# Fitting a nanobody to the helical face of a PIN domain protein

The surface this nanobody covers is a patch of helices and connecting loops on a PIN domain-containing protein from Pseudomonas. A short loop carrying a glutamate and a histidine runs through the site. On one side lies a helix with acidic and nonpolar stretches, and on the other a cluster that includes methionine and phenylalanine.

Target sequence: MALKLFIDNDVILKLAQYGMLEHLPKLFTRSEKIQVSVLDSARYKLLPKQNPLKLCKSEEAAAQISTLLGLAHKISASDVDLDVLEKLHAVPGIDAGEALLFAAAAADAECVVLTGDKRALIGLSEHHLEAIAPSLKCKIITLEGLIWGFVEHDHTGTQHAIRSNPAVDKALTMVFGVSTAATEESVQAGLNSYVGHVRKLLGEMINNGPPFD

Starting nanobody: EVQLVESGGGVVQPGGSLRLSCAASGFTFSDYRMEWVRQAPGKGPEWVSSIGALLGYTLYADSVKGRFTISRDNSKNTLYLQMNSLRPEDTALYYCARGKPGFGGPRPGDYDYSSQGTLVTVSS

Structure prediction before any mutation:
Amino acid sequence: MALKLFIDNDVILKLAQYGMLEHLPKLFTRSEKIQVSVLDSARYKLLPKQNPLKLCKSEEAAAQISTLLGLAHKISASDVDLDVLEKLHAVPGIDAGEALLFAAAAADAECVVLTGDKRALIGLSEHHLEAIAPSLKCKIITLEGLIWGFVEHDHTGTQHAIRSNPAVDKALTMVFGVSTAATEESVQAGLNSYVGHVRKLLGEMINNGPPFD
Amino acid sequence: EVQLVESGGGVVQPGGSLRLSCAASGFTFSDYRMEWVRQAPGKGPEWVSSIGALLGYTLYADSVKGRFTISRDNSKNTLYLQMNSLRPEDTALYYCARGKPGFGGPRPGDYDYSSQGTLVTVSS
Repeated sequence: MALKLFIDNDVILKLAQYGMLEHLPKLFTRSEKIQVSVLDSARYKLLPKQNPLKLCKSEEAAAQISTLLGLAHKISASDVDLDVLEKLHAVPGIDAGEALLFAAAAADAECVVLTGDKRALIGLSEHHLEAIAPSLKCKIITLEGLIWGFVEHDHTGTQHAIRSNPAVDKALTMVFGVSTAATEESVQAGLNSYVGHVRKLLGEMINNGPPFD
Repeated sequence: EVQLVESGGGVVQPGGSLRLSCAASGFTFSDYRMEWVRQAPGKGPEWVSSIGALLGYTLYADSVKGRFTISRDNSKNTLYLQMNSLRPEDTALYYCARGKPGFGGPRPGDYDYSSQGTLVTVSS
């Protein structure tokens, strides 16, 4: 019934810095309910008691993160297959947080993983885990994939948010235009290229694109 | 046609409380960030508070933090402002406003429609 979104900390932060985090449910139009699941570390990493605005860059970003985390389910190692978690954590490039995200996704029939960690994705691609990879089929969505979904929903608003916040993600800034706004066709081609590259690495584990559900 | 109709203003003593309501029609209320703005006599508009469309995050001007609470009921297309511990300097005409479409933080002037306003007077 509910689609679970397992979201890494970097994706939460960057979407909040763009003002897009609160609009995330718009990308999952076929599901009746969305359940957000986050790492236990999310609150103290994203909203450190000592000057959270330094990291979040705005009160709006901090407020979106705080509200999301108040609604989110927290992922626990007790909720996953420990053999799967151990195998994932043993992969070079996958740390404990990413291992937990992937293990949780492997255990859940109706979910996606929202991640931007290129090292973890490379690790996953280079260490083909026969027992785990089928369980991740169509579940992985990258930051560029999410932005592609937002472009299809509201191209003008998405381009404005990215270009107004050029320090958030350099690749996205280049896609949407550094000096002048890129055309819609150029943006779509650039986002498709980034998603296509990750699909070449991960194959069937990459989600089919918007709509993601 | 976009319509925003506020109510709940009045005269109240310092330290008192008041609850403002804003009924929205003519648009999909749940798609829009909503705001409260106030204008004191002889001054320009001052942003008071914002509430997000879907996630419901809230932001407050420093002058009202801890005293005012913004909320919304998307099923009733209604925005609220609970004002507690009112002070004479809160005396103003209060407007509700619909945030402009798109992403970004709330700012004075970042709305496209506003209500007529309801007067709140805080005096002894």

All structures and binding effects here are computed predictions, not laboratory measurements. Residues are numbered sequentially along each chain, without an antibody numbering scheme.

At the start, the binder's Ala53, Leu54 and Leu55, in its second binding loop (CDR2), make backbone hydrogen bonds to target Glu22. Binder Tyr57 and Leu59 lie along the acidic helix, while Phe103 in the third loop (CDR3) reaches the cluster around target Met20 and Phe150. Each trial mutates the parent sequence, meaning the best binder so far, and is judged against it.

## The flanks of the site

Trial 1 is p.Leu59Tyr + p.Gly105Arg. Binder Leu59 rests against target Glu59, Glu60 and Ala63, while Gly105 in CDR3 has no lasting contact. The pair is strongly disfavored by the calculation, and the starting design remains the parent sequence. The variant cannot be placed reliably on the target, so there are no new contacts to read. Tyrosine may crowd the helix, or the loop may need glycine's flexibility.

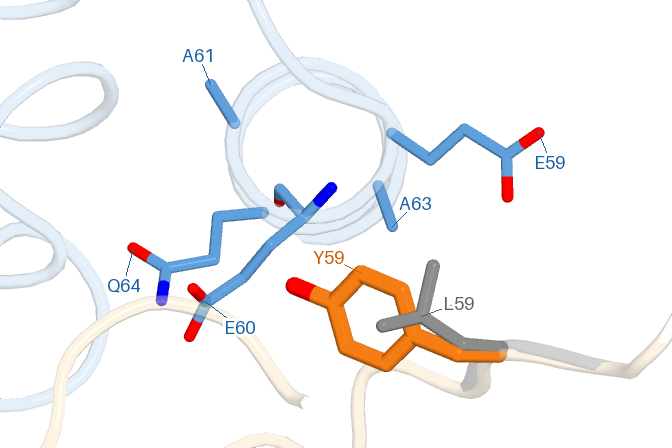
The p.Leu59Tyr mutation overlaid on the parent pose, with the old side chain gray, the new one orange, and target residues including Glu59, Glu60 and Ala63 blue. Throughout, dashed lines are the polar contacts of just the one model drawn; the discussion ignores those that don't recur across predictions.

Trial 2, p.Leu59Tyr + p.Phe103Leu, repeats the change beside the acidic helix and replaces the binder ring that touches target Met20, His23, Phe150, Gly157 and Thr158. The calculation strongly disfavors it, and it is dropped. Again no dependable complex emerges. Tyr59 is common to both trials, which makes it a suspect, but it is never tested alone.

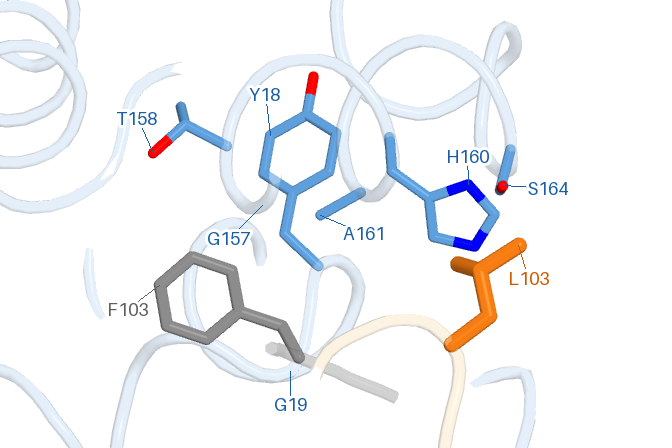
The p.Phe103Leu mutation superimposed on the parent pose, near target Gly157, Thr158 and His160.

## Around the target's Glu22 loop

Trial 3 makes p.Ala53Val, enlarging a binder residue whose contact is a backbone hydrogen bond to target Glu22. This mutation is disfavored by the calculation and is not kept. Valine retains the bond and leans on target Glu22 and His23, while binder Leu54 and Leu55 gain contacts with target Pro25 and Leu21, respectively. Those leucines lose their own backbone bonds to Glu22, however. The branched side chain probably shifts the loop, trading well-aligned hydrogen bonds for less useful packing.

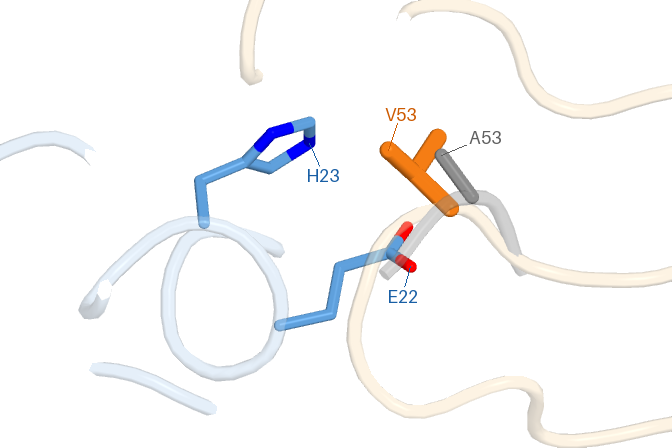
The p.Ala53Val mutation beside target Glu22 and His23.

Trial 4 moves one position along with p.Leu54Glu. The binder's leucine touches target Lys26 and bonds through its backbone to Glu22. The change is favored by the calculation, so Glu54 enters the parent sequence.

The glutamate keeps the backbone bond and lies against target Glu22, His23, Pro25 and Lys26. Binder Gly56 gains a backbone bond to Glu22, and binder Leu55 shifts from target Gln64 and Thr67 to the more hydrophobic Pro25 and Leu71. The salt bridge from binder Lys65 to target Glu59 is lost. An acid plausibly suits the nearby lysine and histidine, but Glu54 forms no salt bridge in this model, so the benefit may come from a better seated loop.

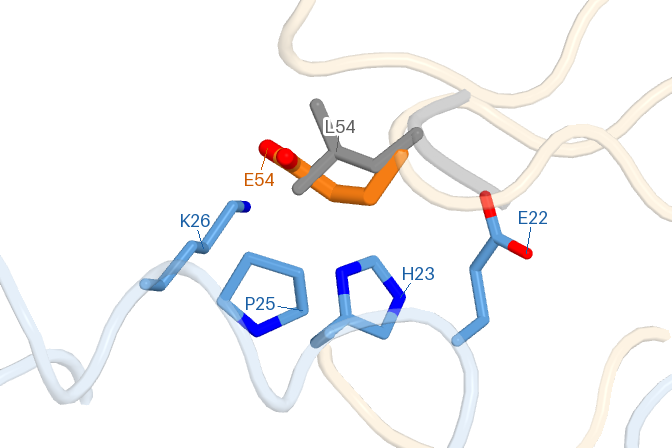
The p.Leu54Glu mutation with target Glu22, His23, Pro25 and Lys26.

Trial 5 combines p.Glu54Leu + p.Pro101His + p.Arg107Thr. Binder Glu54 spans the target stretch from Glu22 to Lys26, whereas Pro101 and Arg107 in CDR3 have no regular partners. The calculation disfavors the combination, leaving the parent sequence unchanged. Neither new CDR3 residue engages the target, and Leu54 packs only against target His23 and Lys26. Binder Leu55 and Gly56 give up the contacts they gained in trial 4. That points to the reversion, although the other mutations could contribute.

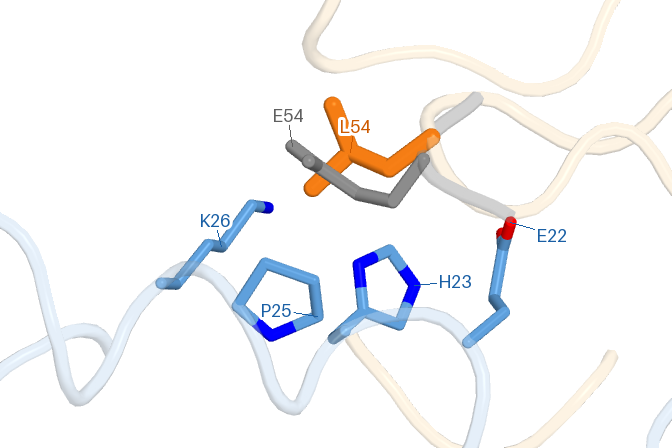
The p.Glu54Leu mutation next to target Glu22, His23, Pro25 and Lys26.

## CDR3 and the helices it faces

Trial 6 introduces p.Gly102Lys at a binder position that only grazes target His23, Asp154 and Gly157. The calculation is essentially indifferent, and glycine stays. Lys102 makes a backbone hydrogen bond to target His23, and binder Leu55 regains target Gln64 and Thr67. Binder Glu54 forms a salt bridge with target Lys26 but loses its packing against Glu22, His23 and Pro25. The gains and losses seem to cancel.

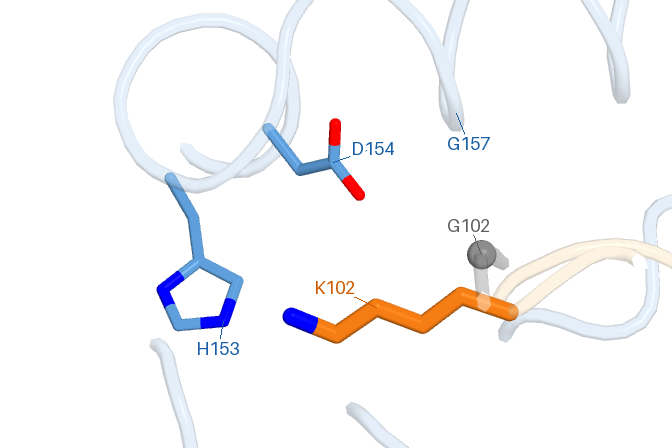
The p.Gly102Lys mutation near target His153, Asp154 and Gly157.

Trial 7 is p.Gly56Tyr + p.Phe103Leu. Binder Gly56 bonds through its backbone to target Glu22, and binder Phe103 sits in a pocket of target Met20, His23, Phe150, His153, Asp154, Gly157 and Thr158. Disfavored by the calculation, the pair is set aside.

Tyr56 has no stable contact, and binder Glu54 loses much of its packing. Leu103 adds a backbone bond to target Asp154 but reaches only His23, Phe150 and Asp154. An underfilled pocket and a disturbed CDR2 turn are both plausible costs.

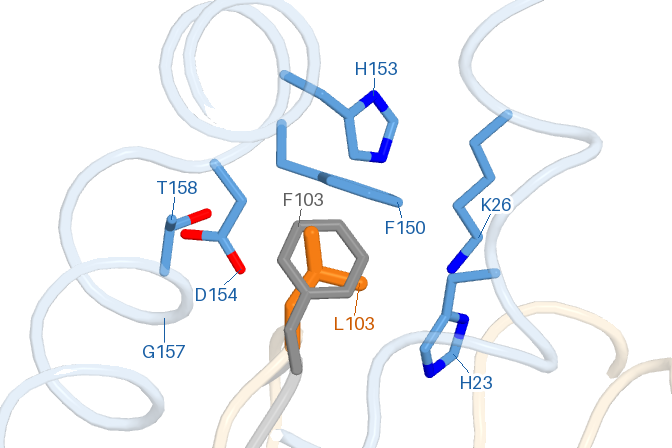
The p.Phe103Leu mutation among target residues including His23, Phe150, His153 and Asp154.

Trial 8, p.Arg107Thr + p.Pro108Arg, changes neighboring CDR3 residues that have no persistent hold on the target. The calculation favors the pair, and both join the parent sequence.

Thr107 now touches target Glu60, and Arg108 forms a salt bridge with target Glu59. Binder Lys65 recovers its bridge to that same glutamate, and binder Phe103 adds a backbone bond to target Asp154. Contacts from binder Leu59 to target Ala63 and binder Pro106 to target Glu60 disappear. Moving the positive charge along by one residue probably brings it within reach of the acidic helix, though neither mutation can be credited alone.

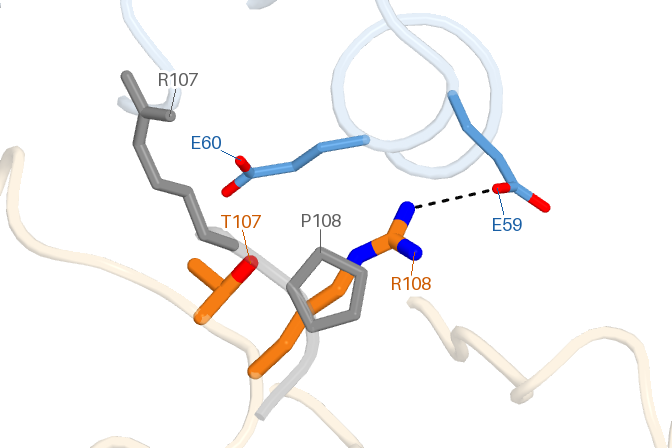
The p.Arg107Thr + p.Pro108Arg mutations with target Glu59 and Glu60.

Trial 9 brings p.Thr58Ala + p.Phe103Ala + p.Gly104Tyr. Binder Thr58 brushes target Ala63 and Thr67, binder Phe103 occupies the pocket, and binder Gly104 skims target Gly157, His160 and Ala161. This set is heavily disfavored by the calculation and goes no further. Ala58 stays marginal, and Ala103 loses hold of the pocket. Tyr104 takes over target Met20, His23, Gly157 and Thr158, but not Phe150, His153 or Asp154. A ring supplied from the next position seems a poor substitute.

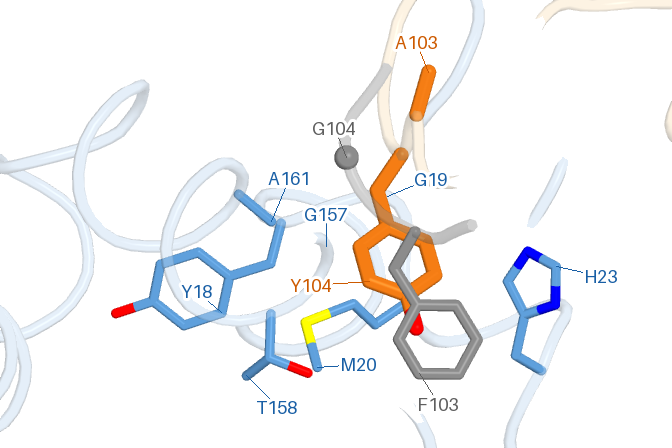
The p.Phe103Ala + p.Gly104Tyr mutations near target Met20, His23, Gly157 and Thr158.

## CDR2 beside target Pro25 and Leu71

Trial 10 is p.Glu54Val + p.Leu55His + p.Gly104Phe. Binder Glu54 lies along target Glu22, His23, Pro25 and Lys26, and binder Leu55 nestles among target Leu21, Glu22, Pro25, Leu68 and Leu71. The binder's Gly104 has only glancing contacts. The calculation disfavors the variant by a wide margin, so the parent sequence stands. With no trustworthy bound arrangement, the cause is uncertain, though a polar histidine could sit badly among the target's leucines.

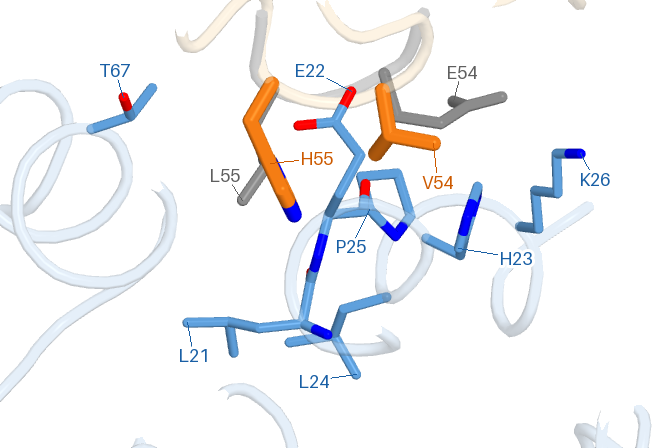
The p.Glu54Val + p.Leu55His mutations overlaid on the parent pose, with target Leu21, Glu22, Pro25 and Lys26.

Trial 11 applies p.Glu54Leu alone, removing the binder acid that lies against target Glu22, His23, Pro25 and Lys26. The reversion is disfavored by the calculation, and Glu54 is retained. Leucine keeps the backbone bond but loses target His23 and Pro25. As in trial 5, binder Leu55 leaves target Pro25 and Leu71, and binder Gly56 loses its bond to Glu22. This supports the idea that Glu54 helps position its neighbors.

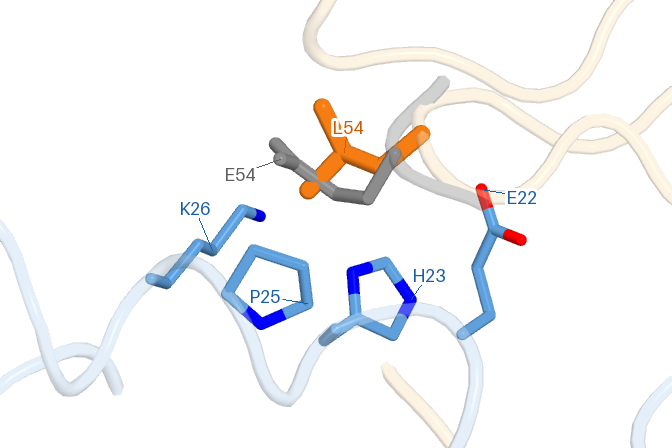
The p.Glu54Leu mutation against target Glu22, His23, Pro25 and Lys26.

In trial 12, p.Leu55Lys replaces the binder leucine that touches target Leu21, Pro25, Leu68 and Leu71 and makes a backbone bond to Glu22. The calculation strongly disfavors this single change, and leucine stays. No convincing complex is predicted. The likely reason is the cost of pulling a charged amine out of water and into a largely hydrophobic patch.

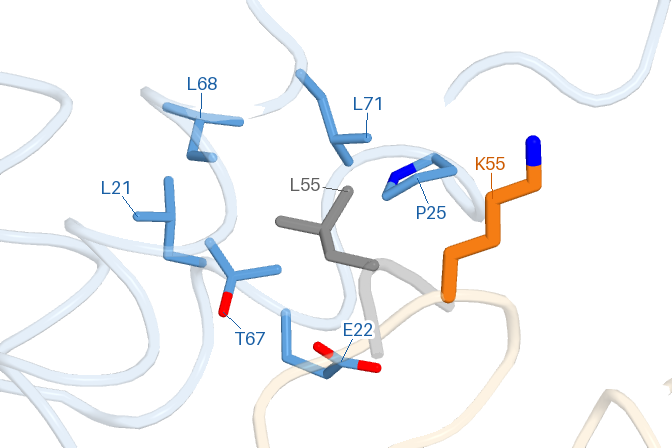
The p.Leu55Lys mutation superimposed on the parent pose, beside target Leu21, Pro25, Leu68 and Leu71.

Trial 13 combines p.Gly52Glu + p.Leu55Phe + p.Phe103Leu. Binder Gly52 just reaches target Glu22, while binder Leu55 and Phe103 occupy the leucine patch and the Phe150 pocket. Together they are strongly disfavored by the calculation, and none is carried forward. The binder's placement is too uncertain for contacts to explain why. Repulsion from target Glu22, crowding of the patch and underfilling of the pocket are all possible.

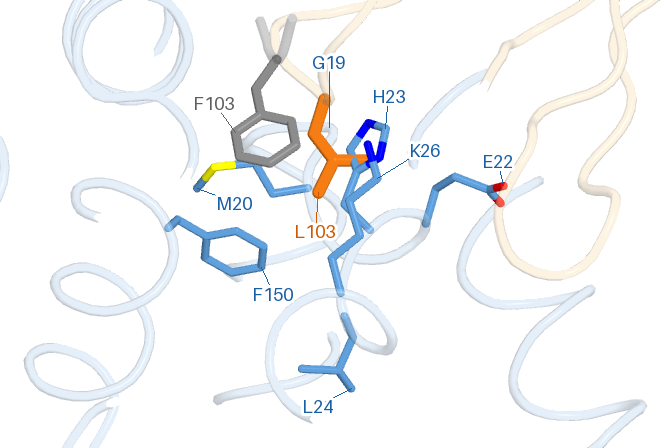
The p.Phe103Leu mutation laid over the parent pose, with target Met20, His23, Lys26 and Phe150.

## The target's Phe150 pocket and its surroundings

Trial 14 is p.Tyr57Phe + p.Phe103Trp + p.Thr107Met. Binder Tyr57 lies against target Glu22, Ala63, Gln64 and Thr67, binder Phe103 sits in the pocket, and binder Thr107 touches target Glu60. The variant is favored by the calculation and becomes the parent sequence.

Trp103 keeps the pocket packing and hydrogen bonds to target Thr158, while the backbone bond to Asp154 goes. Met107 reaches target Gly19 as well as Glu60. Phe57 keeps its backbone bond to target Glu22 and most of its packing, losing Thr67. Tryptophan's larger ring and hydrogen bond donor may suit this partly polar pocket, but the gain belongs to the mutations as a group.

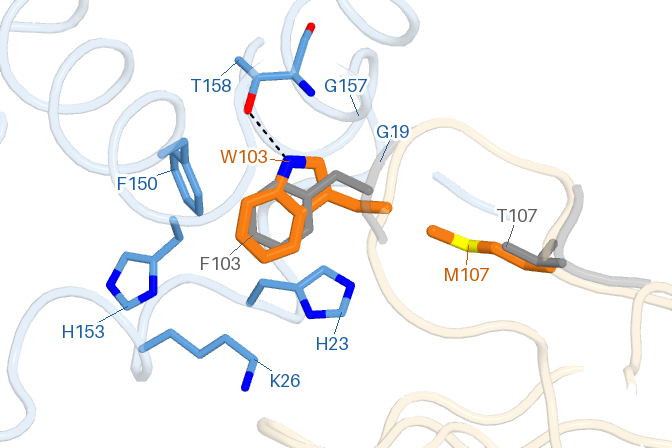
The p.Phe103Trp + p.Thr107Met mutations with target residues including Gly19, His23, Phe150 and Thr158.

Trial 15 makes p.Glu54Leu + p.Trp103Phe. In this parent sequence, binder Glu54 has a salt bridge to target Lys26, and binder Trp103 fills the pocket and bonds to target Thr158. The calculation disfavors the pair, and neither is adopted. Leu54 preserves the packing but cannot form the bridge. Phe103 loses target Met20 and exchanges the Thr158 bond for a backbone bond to Asp154. Binder Leu55 also loses target Leu71, and binder Phe57 its bond to Glu22. Either reversion, or both, could be responsible.

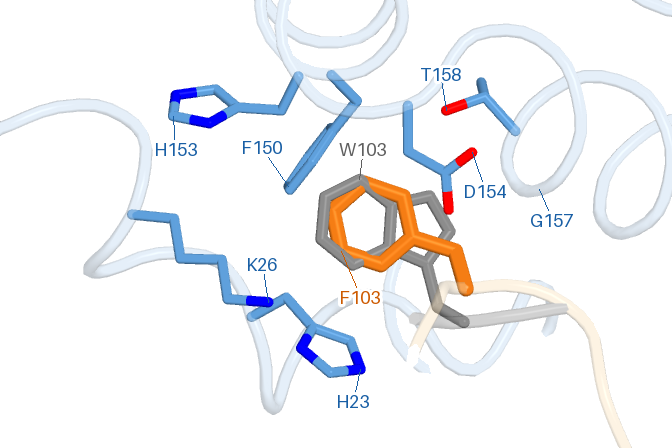
The p.Trp103Phe mutation among target His23, Phe150, Asp154 and Thr158.

## What this surface asks of a binder

The best design overall comes from trial 14 and is strongly favored by the calculation over the start. It carries p.Leu54Glu + p.Tyr57Phe + p.Phe103Trp + p.Arg107Met + p.Pro108Arg, and its interface is predicted with confidence.

Final nanobody: EVQLVESGGGVVQPGGSLRLSCAASGFTFSDYRMEWVRQAPGKGPEWVSSIGAELGFTLYADSVKGRFTISRDNSKNTLYLQMNSLRPEDTALYYCARGKPGWGGPMRGDYDYSSQGTLVTVSS

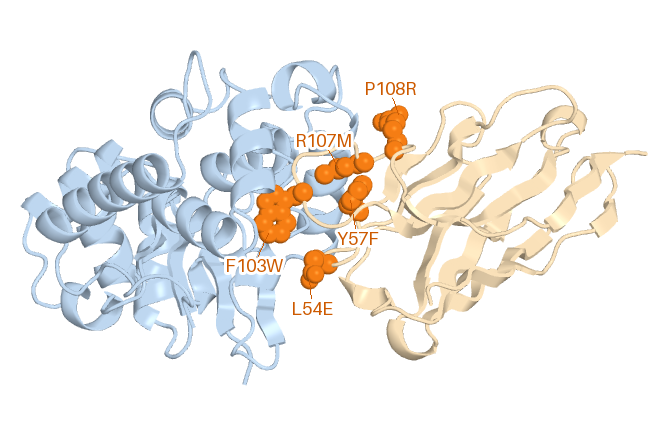
The whole final complex, with the target pale blue, the binder pale orange and side chains that differ from the start as orange spheres.

The predictions favor a binder whose backbone from positions 53 to 57 wraps target Glu22 in hydrogen bonds. Within that loop, they prefer small residues at 53 and probably 56, glutamate at 54 beside target Lys26, and leucine at 55 against target Leu21, Pro25, Leu68 and Leu71. Binder Phe57 and Leu59 supply packing along the adjoining helix.

In CDR3, where the evidence comes mainly from combined mutations, the favored designs put a large aromatic ring at 103 into the target's Phe150 pocket. They also have an uncharged side chain at 107 and arginine at 108, facing target Glu59 and Glu60.

The clearest things to avoid for predicted binding are lysine at binder position 55, valine at 53 and leucine in place of Glu54. Smaller side chains at 103 and tyrosine at 59 also look costly, although neither is tested alone. Above all, the predictions favor new contacts that leave the backbone bonds to target Glu22 intact.